Mutating a nanobody against a PqqD family protein

The target is a PqqD family protein from Alteromonadaceae, or possibly one domain of it.

Target sequence: MPNKPNAVKLAESALVQKVSEEMVILDVNNGQYYTLNEVAADMVELVRLGSSTDEIVNAICSQYDAKESEVEADLHALLATLLDKQLVYSVD

Starting nanobody: EVQLVESGGGLVQAGGSLRLSCAASGSISFFSYKRWYRQAPGKQRELVASITSRGRTNYVDSVKGRFTISRDNAENTLYLQMNSLKPEDTAVYYCWDSGPIGPEEEYWGQGTQVTVSS

The site runs from a target strand (Tyr33 to Leu36) through Asn37 onto a helical surface that includes Glu38, Val39, Glu70, Asp74 and Leu78. Both chains are numbered sequentially, with no antibody scheme. All structures and binding outcomes here are computed rather than measured.

Each variant mutates the template, the best nanobody so far, in its binding loops, CDR1 to CDR3. The first template has no reliably modelled position on the target, so its contacts are unknown.

1. What is the effect of mutating Arg54 to Tyr in CDR2 and Pro100 to Asn in CDR3? Result: Binding is expected to stay about the same. This variant cannot be placed reliably either, and the template stays.

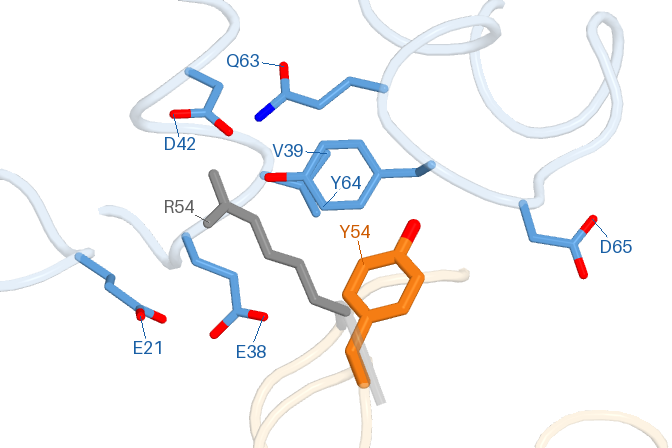
Arg54 to Tyr, with the old side chain gray, the new one orange, and target residues including Glu38, Asp42 and Tyr64 blue. These views use one predicted model apiece and draw its polar contacts as dashes; only those that persist from model to model count as bonds in the text.

2. With Phe31 to Leu in CDR1 and Ile101 to Gln in CDR3, does the nanobody bind better or worse? Result: Worse; predicted binding drops. Both mutations reduce hydrophobic surface, but without a dependable model of the complex, neither can be blamed.

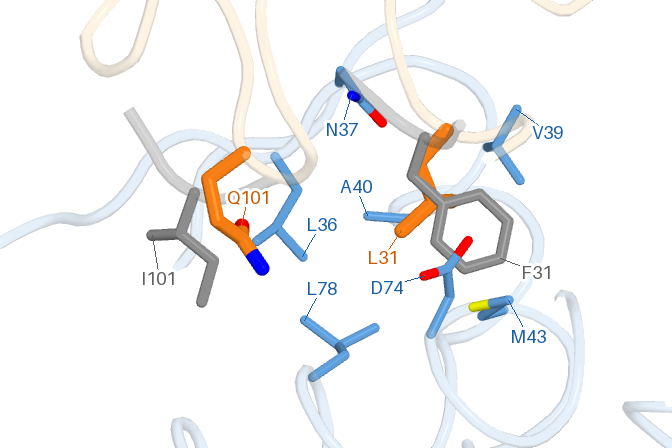
Phe31 to Leu and Ile101 to Gln, with target Leu36, Val39 and Leu78.

3. What does Gly102 to Glu, in CDR3, do to affinity? Result: It leaves predicted affinity essentially unchanged. Adding an acidic side chain here does not settle where the nanobody sits.

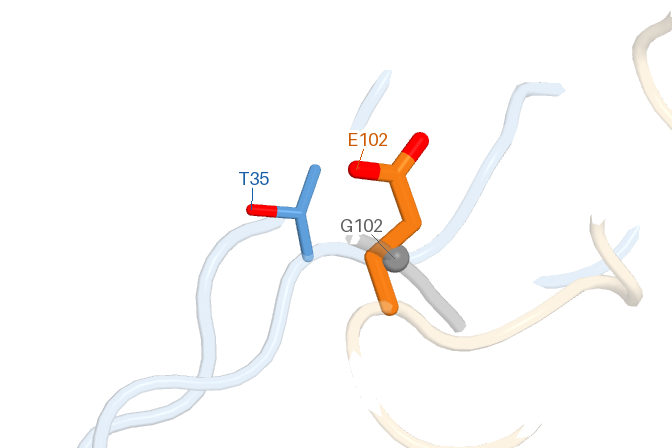
Gly102 to Glu beside target Thr35.

4. Phe30 to Asn in CDR1 plus Ser53 to Val in CDR2 makes a better binder: agree or disagree? Result: Disagree; the prediction is about equal. One loop becomes more polar and the other less, and the placement remains uncertain.

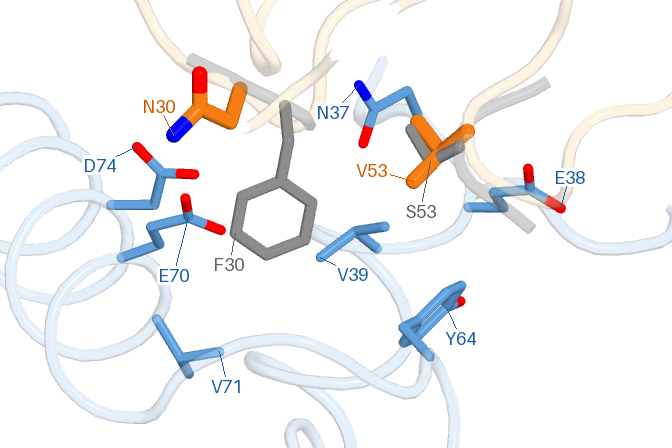
Phe30 to Asn and Ser53 to Val, with target Glu38, Tyr64 and Glu70.

5. Say we mutate the nanobody's Tyr33 to His, in CDR1. Gain, loss or no real change? Result: No real change is predicted. The smaller ring yields no trustworthy contacts to interpret.

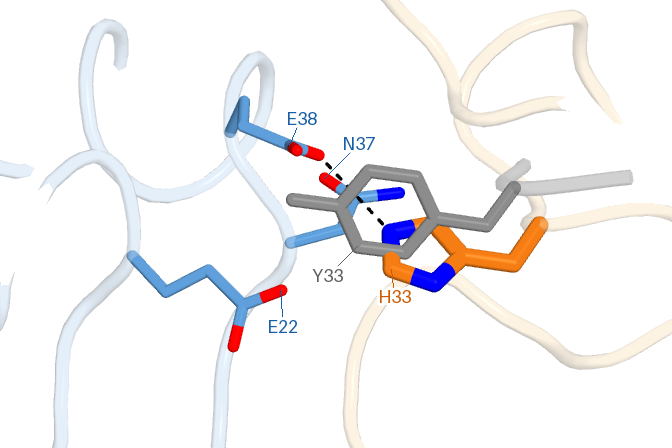
Tyr33 to His near target Glu22, Asn37 and Glu38.

6. How should Glu104 to Trp, in CDR3, affect binding? Result: It is expected to have little effect. Trading a charge for a large aromatic ring leaves the complex unresolved, and the starting sequence remains the template.

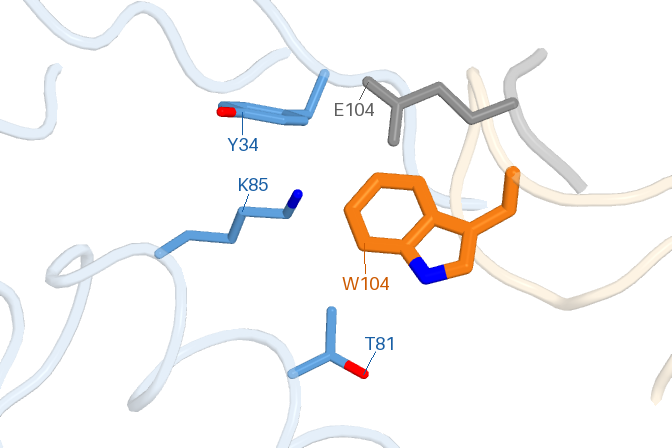
Glu104 to Trp with target Tyr34, Thr81 and Lys85.

7. Does Pro100 to Leu bind better or worse than the template? Result: Far better; predicted binding improves sharply, and this becomes the template. The nanobody now has a well-defined position, with Leu100 making a backbone-to-backbone hydrogen bond to target Asn37 and resting against Asp74 and Leu78. Replacing proline frees the backbone and supplies an NH group. Asn would too, yet it brings no gain alongside Tyr54 in variant 1, so leucine's hydrophobic shape probably matters as well.

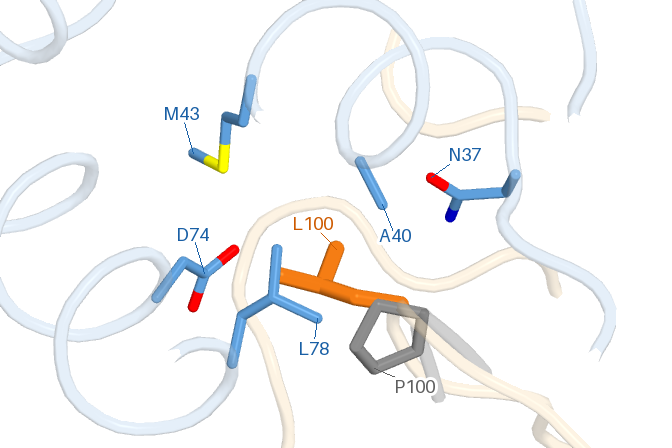
Pro100 to Leu with target Asn37, Asp74 and Leu78.

8. What do Phe31 to Met and Pro103 to Val do to affinity? Phe31 nestles among target Val39, Ile60, Tyr64, Ala66, Val71 and Asp74, its backbone hydrogen bonding to Asn37 and Asp74, while Pro103 only grazes target Tyr33 and Tyr34. Result: They lower predicted affinity greatly. Met31 keeps the backbone bonds but shifts toward target Ala40 and Met43, Val103 brushes Thr35, and Leu100 loses its hold on Asn37 and Leu78. Losing the ring is a plausible cause, though the two mutations are not separated.

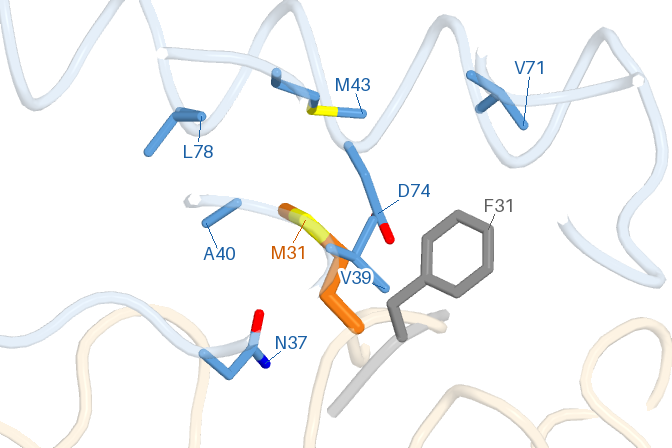
Phe31 to Met with target Val39, Ala40 and Met43.

9. Phe31 to Tyr adds a hydroxyl to the ring in that largely hydrophobic pocket. Would you agree or disagree that it binds better? Result: Disagree; it is predicted to bind far worse. Tyr31 touches target Val39, Ala66, Glu70 and Asp74 but loses Ile60, Tyr64, Val71 and both backbone bonds. In this template, the hydroxyl seems to keep the ring from seating deeply.

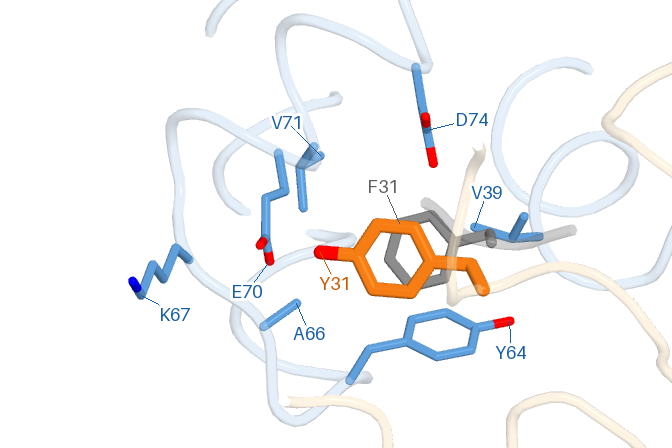
Phe31 to Tyr with target Val39, Ala66 and Glu70.

10. Suppose we mutate the same pocket residue, Phe31, to Val. Gain, loss or no real change? Result: A large predicted loss. The nanobody no longer has a reliable placement, perhaps because a short, branched side chain cannot span the space the ring fills.

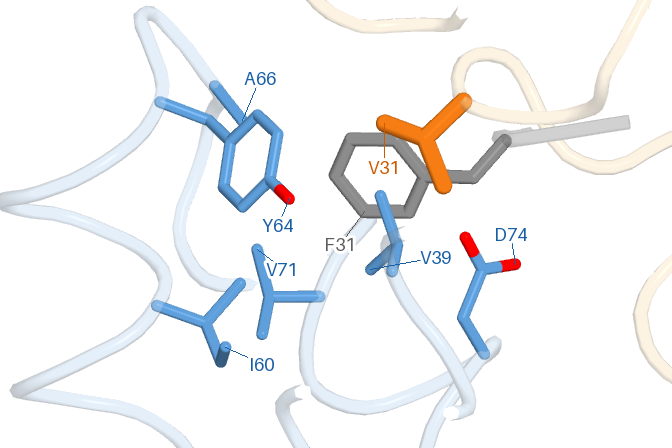
Phe31 to Val with target Val39, Ile60 and Val71.

11. What should we expect from Tyr33 to Pro with Gly102 to Leu? The nanobody's Tyr33 lies against target Asn37 and hydrogen bonds to Glu38, while Gly102 pairs backbones with Thr35. Result: The pair is expected to diminish binding. Leu102 keeps the Thr35 bond and Pro33 still touches Asn37, but the Glu38 bond goes, as do both backbone bonds from Phe31. Those losses suggest that proline distorts CDR1, though it is not tested alone.

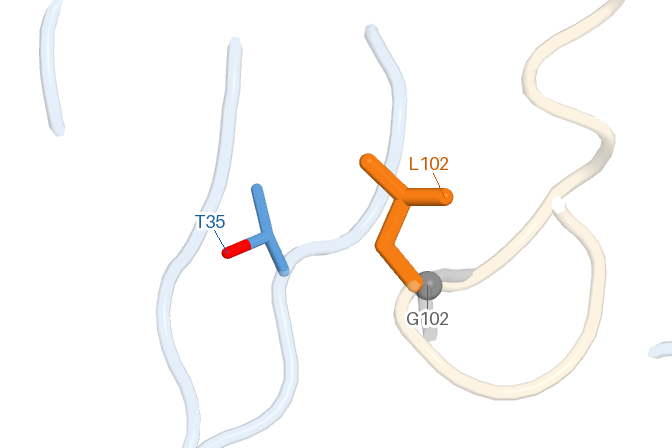
Gly102 to Leu beside target Thr35.

12. Is binding better or worse with Leu100 to Phe and Pro103 to Ile? Leu100 contacts target Asn37, Asp74 and Leu78, whereas Pro103 merely skims the strand. Result: Far worse; predicted binding falls steeply. The complex becomes uncertain again. A ring may be too bulky at position 100, although Ile103 could contribute.

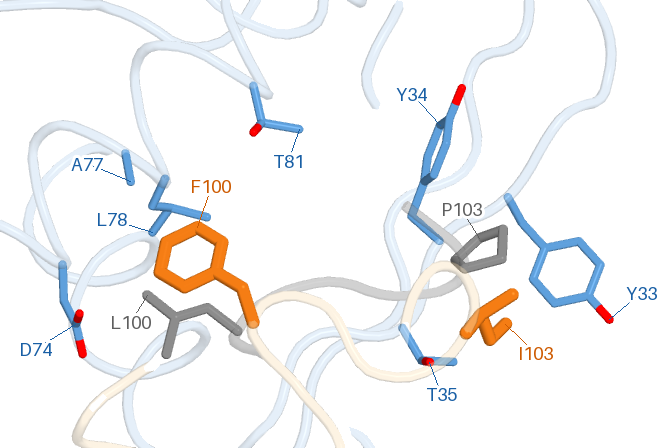
Leu100 to Phe and Pro103 to Ile, with target Tyr34, Asp74 and Leu78.

13. The nanobody's Tyr33 touches target Asn37 and Glu38. What does Tyr33 to Leu do to affinity? Result: It lowers predicted affinity. Leu33 hardly reaches Asn37, and its side chain cannot hydrogen bond to Glu38. Leu100 also loses its packing with target Leu78, and Glu104 with Thr81, suggesting that the disturbance spreads to CDR3.

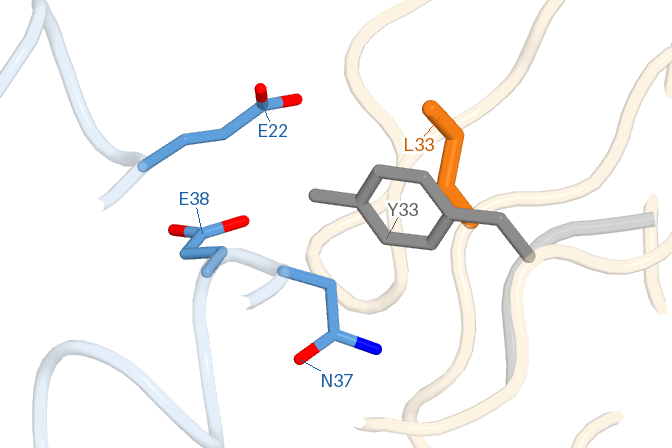
Tyr33 to Leu near target Glu22, Asn37 and Glu38.

14. Phe31 to Ser replaces the ring between target Val39 and Val71 with a small polar group. Agree or disagree: is this a better binder? Result: Disagree; modelled binding is far worse. Ser31 hydrogen bonds to target Asp74 and keeps Val39 and the Asn37 backbone bond, but that apparently cannot repay the lost hydrophobic packing.

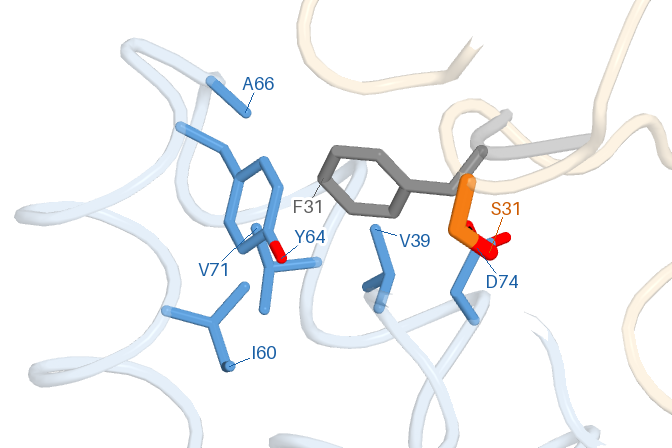
Phe31 to Ser with target Val39, Val71 and Asp74.

15. Say we mutate Leu100, which rests on target Asp74 and Leu78, to Tyr. Gain, loss or no real change? Result: A large computed loss. As with Phe100, no dependable placement remains. This time the mutation stands alone, strengthening the inference that aromatic rings fit poorly here.

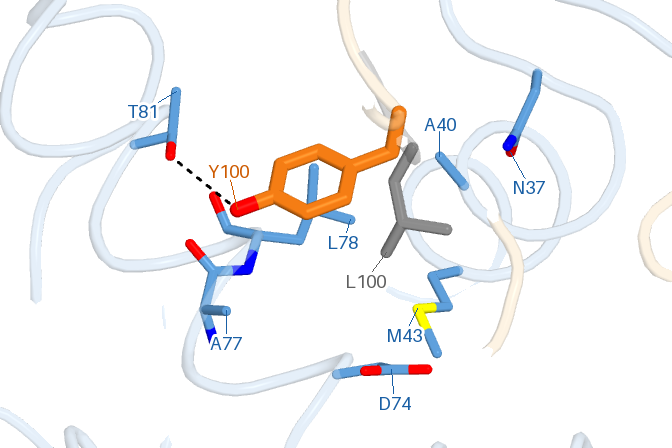
Leu100 to Tyr with target Asn37, Asp74 and Leu78.

16. What is the effect of Phe30 to Tyr with Gly102 to Leu? Phe30 leans on target Glu70 and bonds through its backbone to Asp74, and Gly102 pairs with Thr35. Result: The combination is expected to enhance binding, and both mutations join the template. Those contacts persist, and Tyr30 also reaches target Ala66. The added packing may help, or Leu102 may steady CDR3 by replacing a flexible glycine; this variant cannot tell us which.

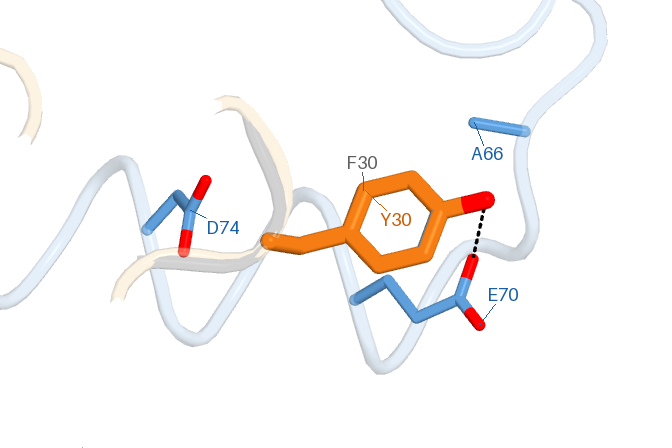
Phe30 to Tyr with target Ala66, Glu70 and Asp74.

17. Does Phe31 to Tyr with Tyr33 to Asp bind better or worse? Phe31 still fills its pocket, and the nanobody's Tyr33 touches target Asn37 and bonds to the Glu38 backbone. Result: Better; predicted binding improves, and both are carried forward. Tyr31 gives up target Ile60, Tyr64 and Val71, as in variant 9, but now keeps both backbone bonds and adds hydrogen bonds to Glu70 and the Lys67 backbone. The nanobody's Arg54 gains a salt bridge to target Asp42. Asp33 sits near the like-charged target Glu22, so its own contacts do not explain the gain. Its smaller size, or the earlier changes at 30 and 102, may let Tyr31 settle differently.

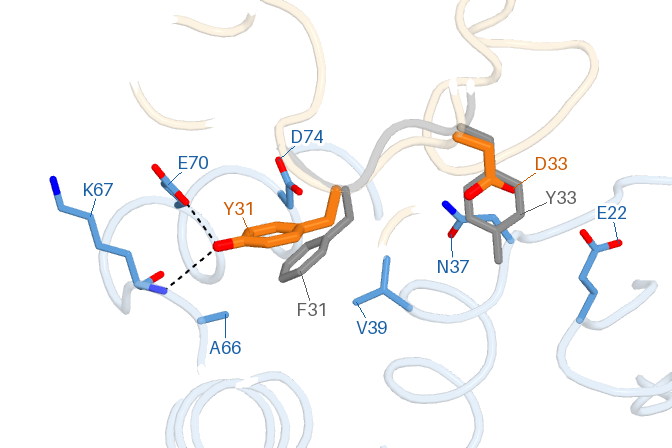
Phe31 to Tyr and Tyr33 to Asp, with target Glu22, Lys67 and Glu70.

18. Ser98, in CDR3, makes only glancing contact with target Asn37. What does Ser98 to Ala do to affinity? Result: It lowers predicted affinity greatly. Ala98 has no consistent target contact, while Arg54 gains a salt bridge to target Glu21 and Pro103 meets Tyr34. These contacts do not explain the drop; the serine hydroxyl may support the loop's shape.

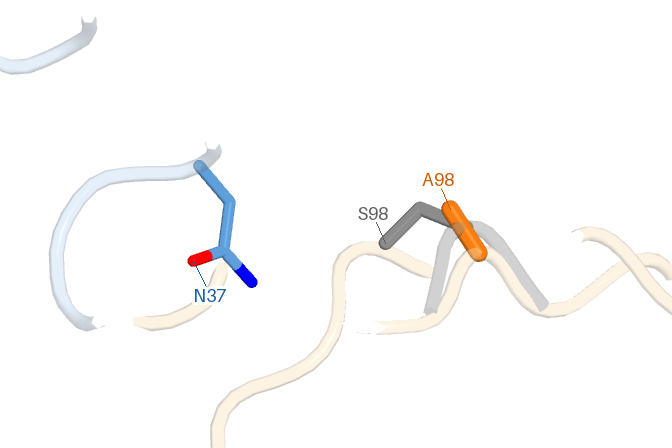
Ser98 to Ala beside target Asn37.

19. Tyr30 to Phe removes the hydroxyl from a ring now lying on target Glu70, Ala73 and Asp74. A better binder: agree or disagree? Result: Disagree; the prediction is about equal, so Tyr30 stays. Phe30 keeps the same packing and the backbone bond to Asp74. The hydroxyl looks dispensable, hinting that Leu102 matters in variant 16, although the template has since changed.

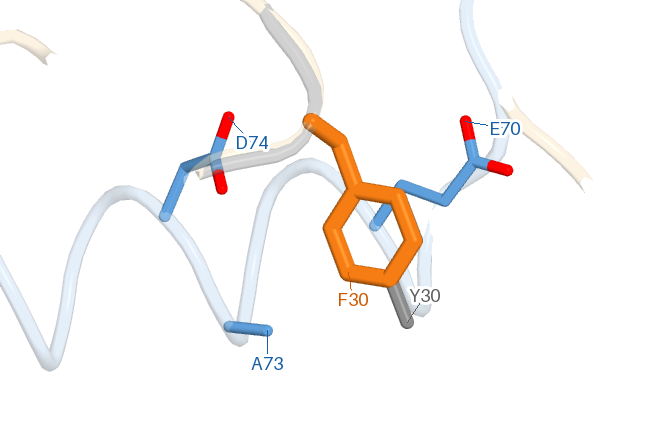
Tyr30 to Phe with target Glu70, Ala73 and Asp74.

The best design is variant 17, which carries Phe30 to Tyr, Phe31 to Tyr, Tyr33 to Asp, Pro100 to Leu and Gly102 to Leu. It has a confidently modelled interface and is predicted to bind far better than the start.

Final nanobody: EVQLVESGGGLVQAGGSLRLSCAASGSISYYSDKRWYRQAPGKQRELVASITSRGRTNYVDSVKGRFTISRDNAENTLYLQMNSLKPEDTAVYYCWDSGLILPEEEYWGQGTQVTVSS

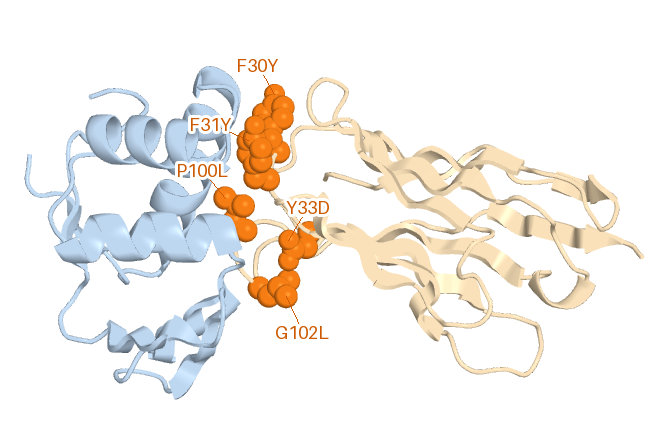
The final complex, with the target pale blue, the nanobody pale orange and side chains that differ from the start as orange spheres.

So what does this target want? The predictions favor a CDR3 that pairs its backbone with target Thr35 and Asn37, with leucine at 100 against target Leu78 and serine retained at 98. In the final model, Ile101 adds hydrophobic contact with target Tyr34, Leu36 and Leu78. Charge pairs extend the interface, though their individual worth is untested in this complex: Glu104 meets target Lys85, Arg54 and Arg56 meet target Glu38, and Arg54 also reaches Asp42.

In CDR1, the predictions favor aromatic rings at 30 and 31, with their backbones bonded to target Asp74. Phe and Tyr serve about equally at 30. At 31, Phe fills the pocket, while Tyr is favored only in the company of Asp33, Tyr30 and Leu102. The predictions argue against small side chains at 31, proline or aromatic rings at 100, Leu at 33 and Ala at 98. Met31 and Pro33 also look unfavorable, though each appears only alongside another mutation.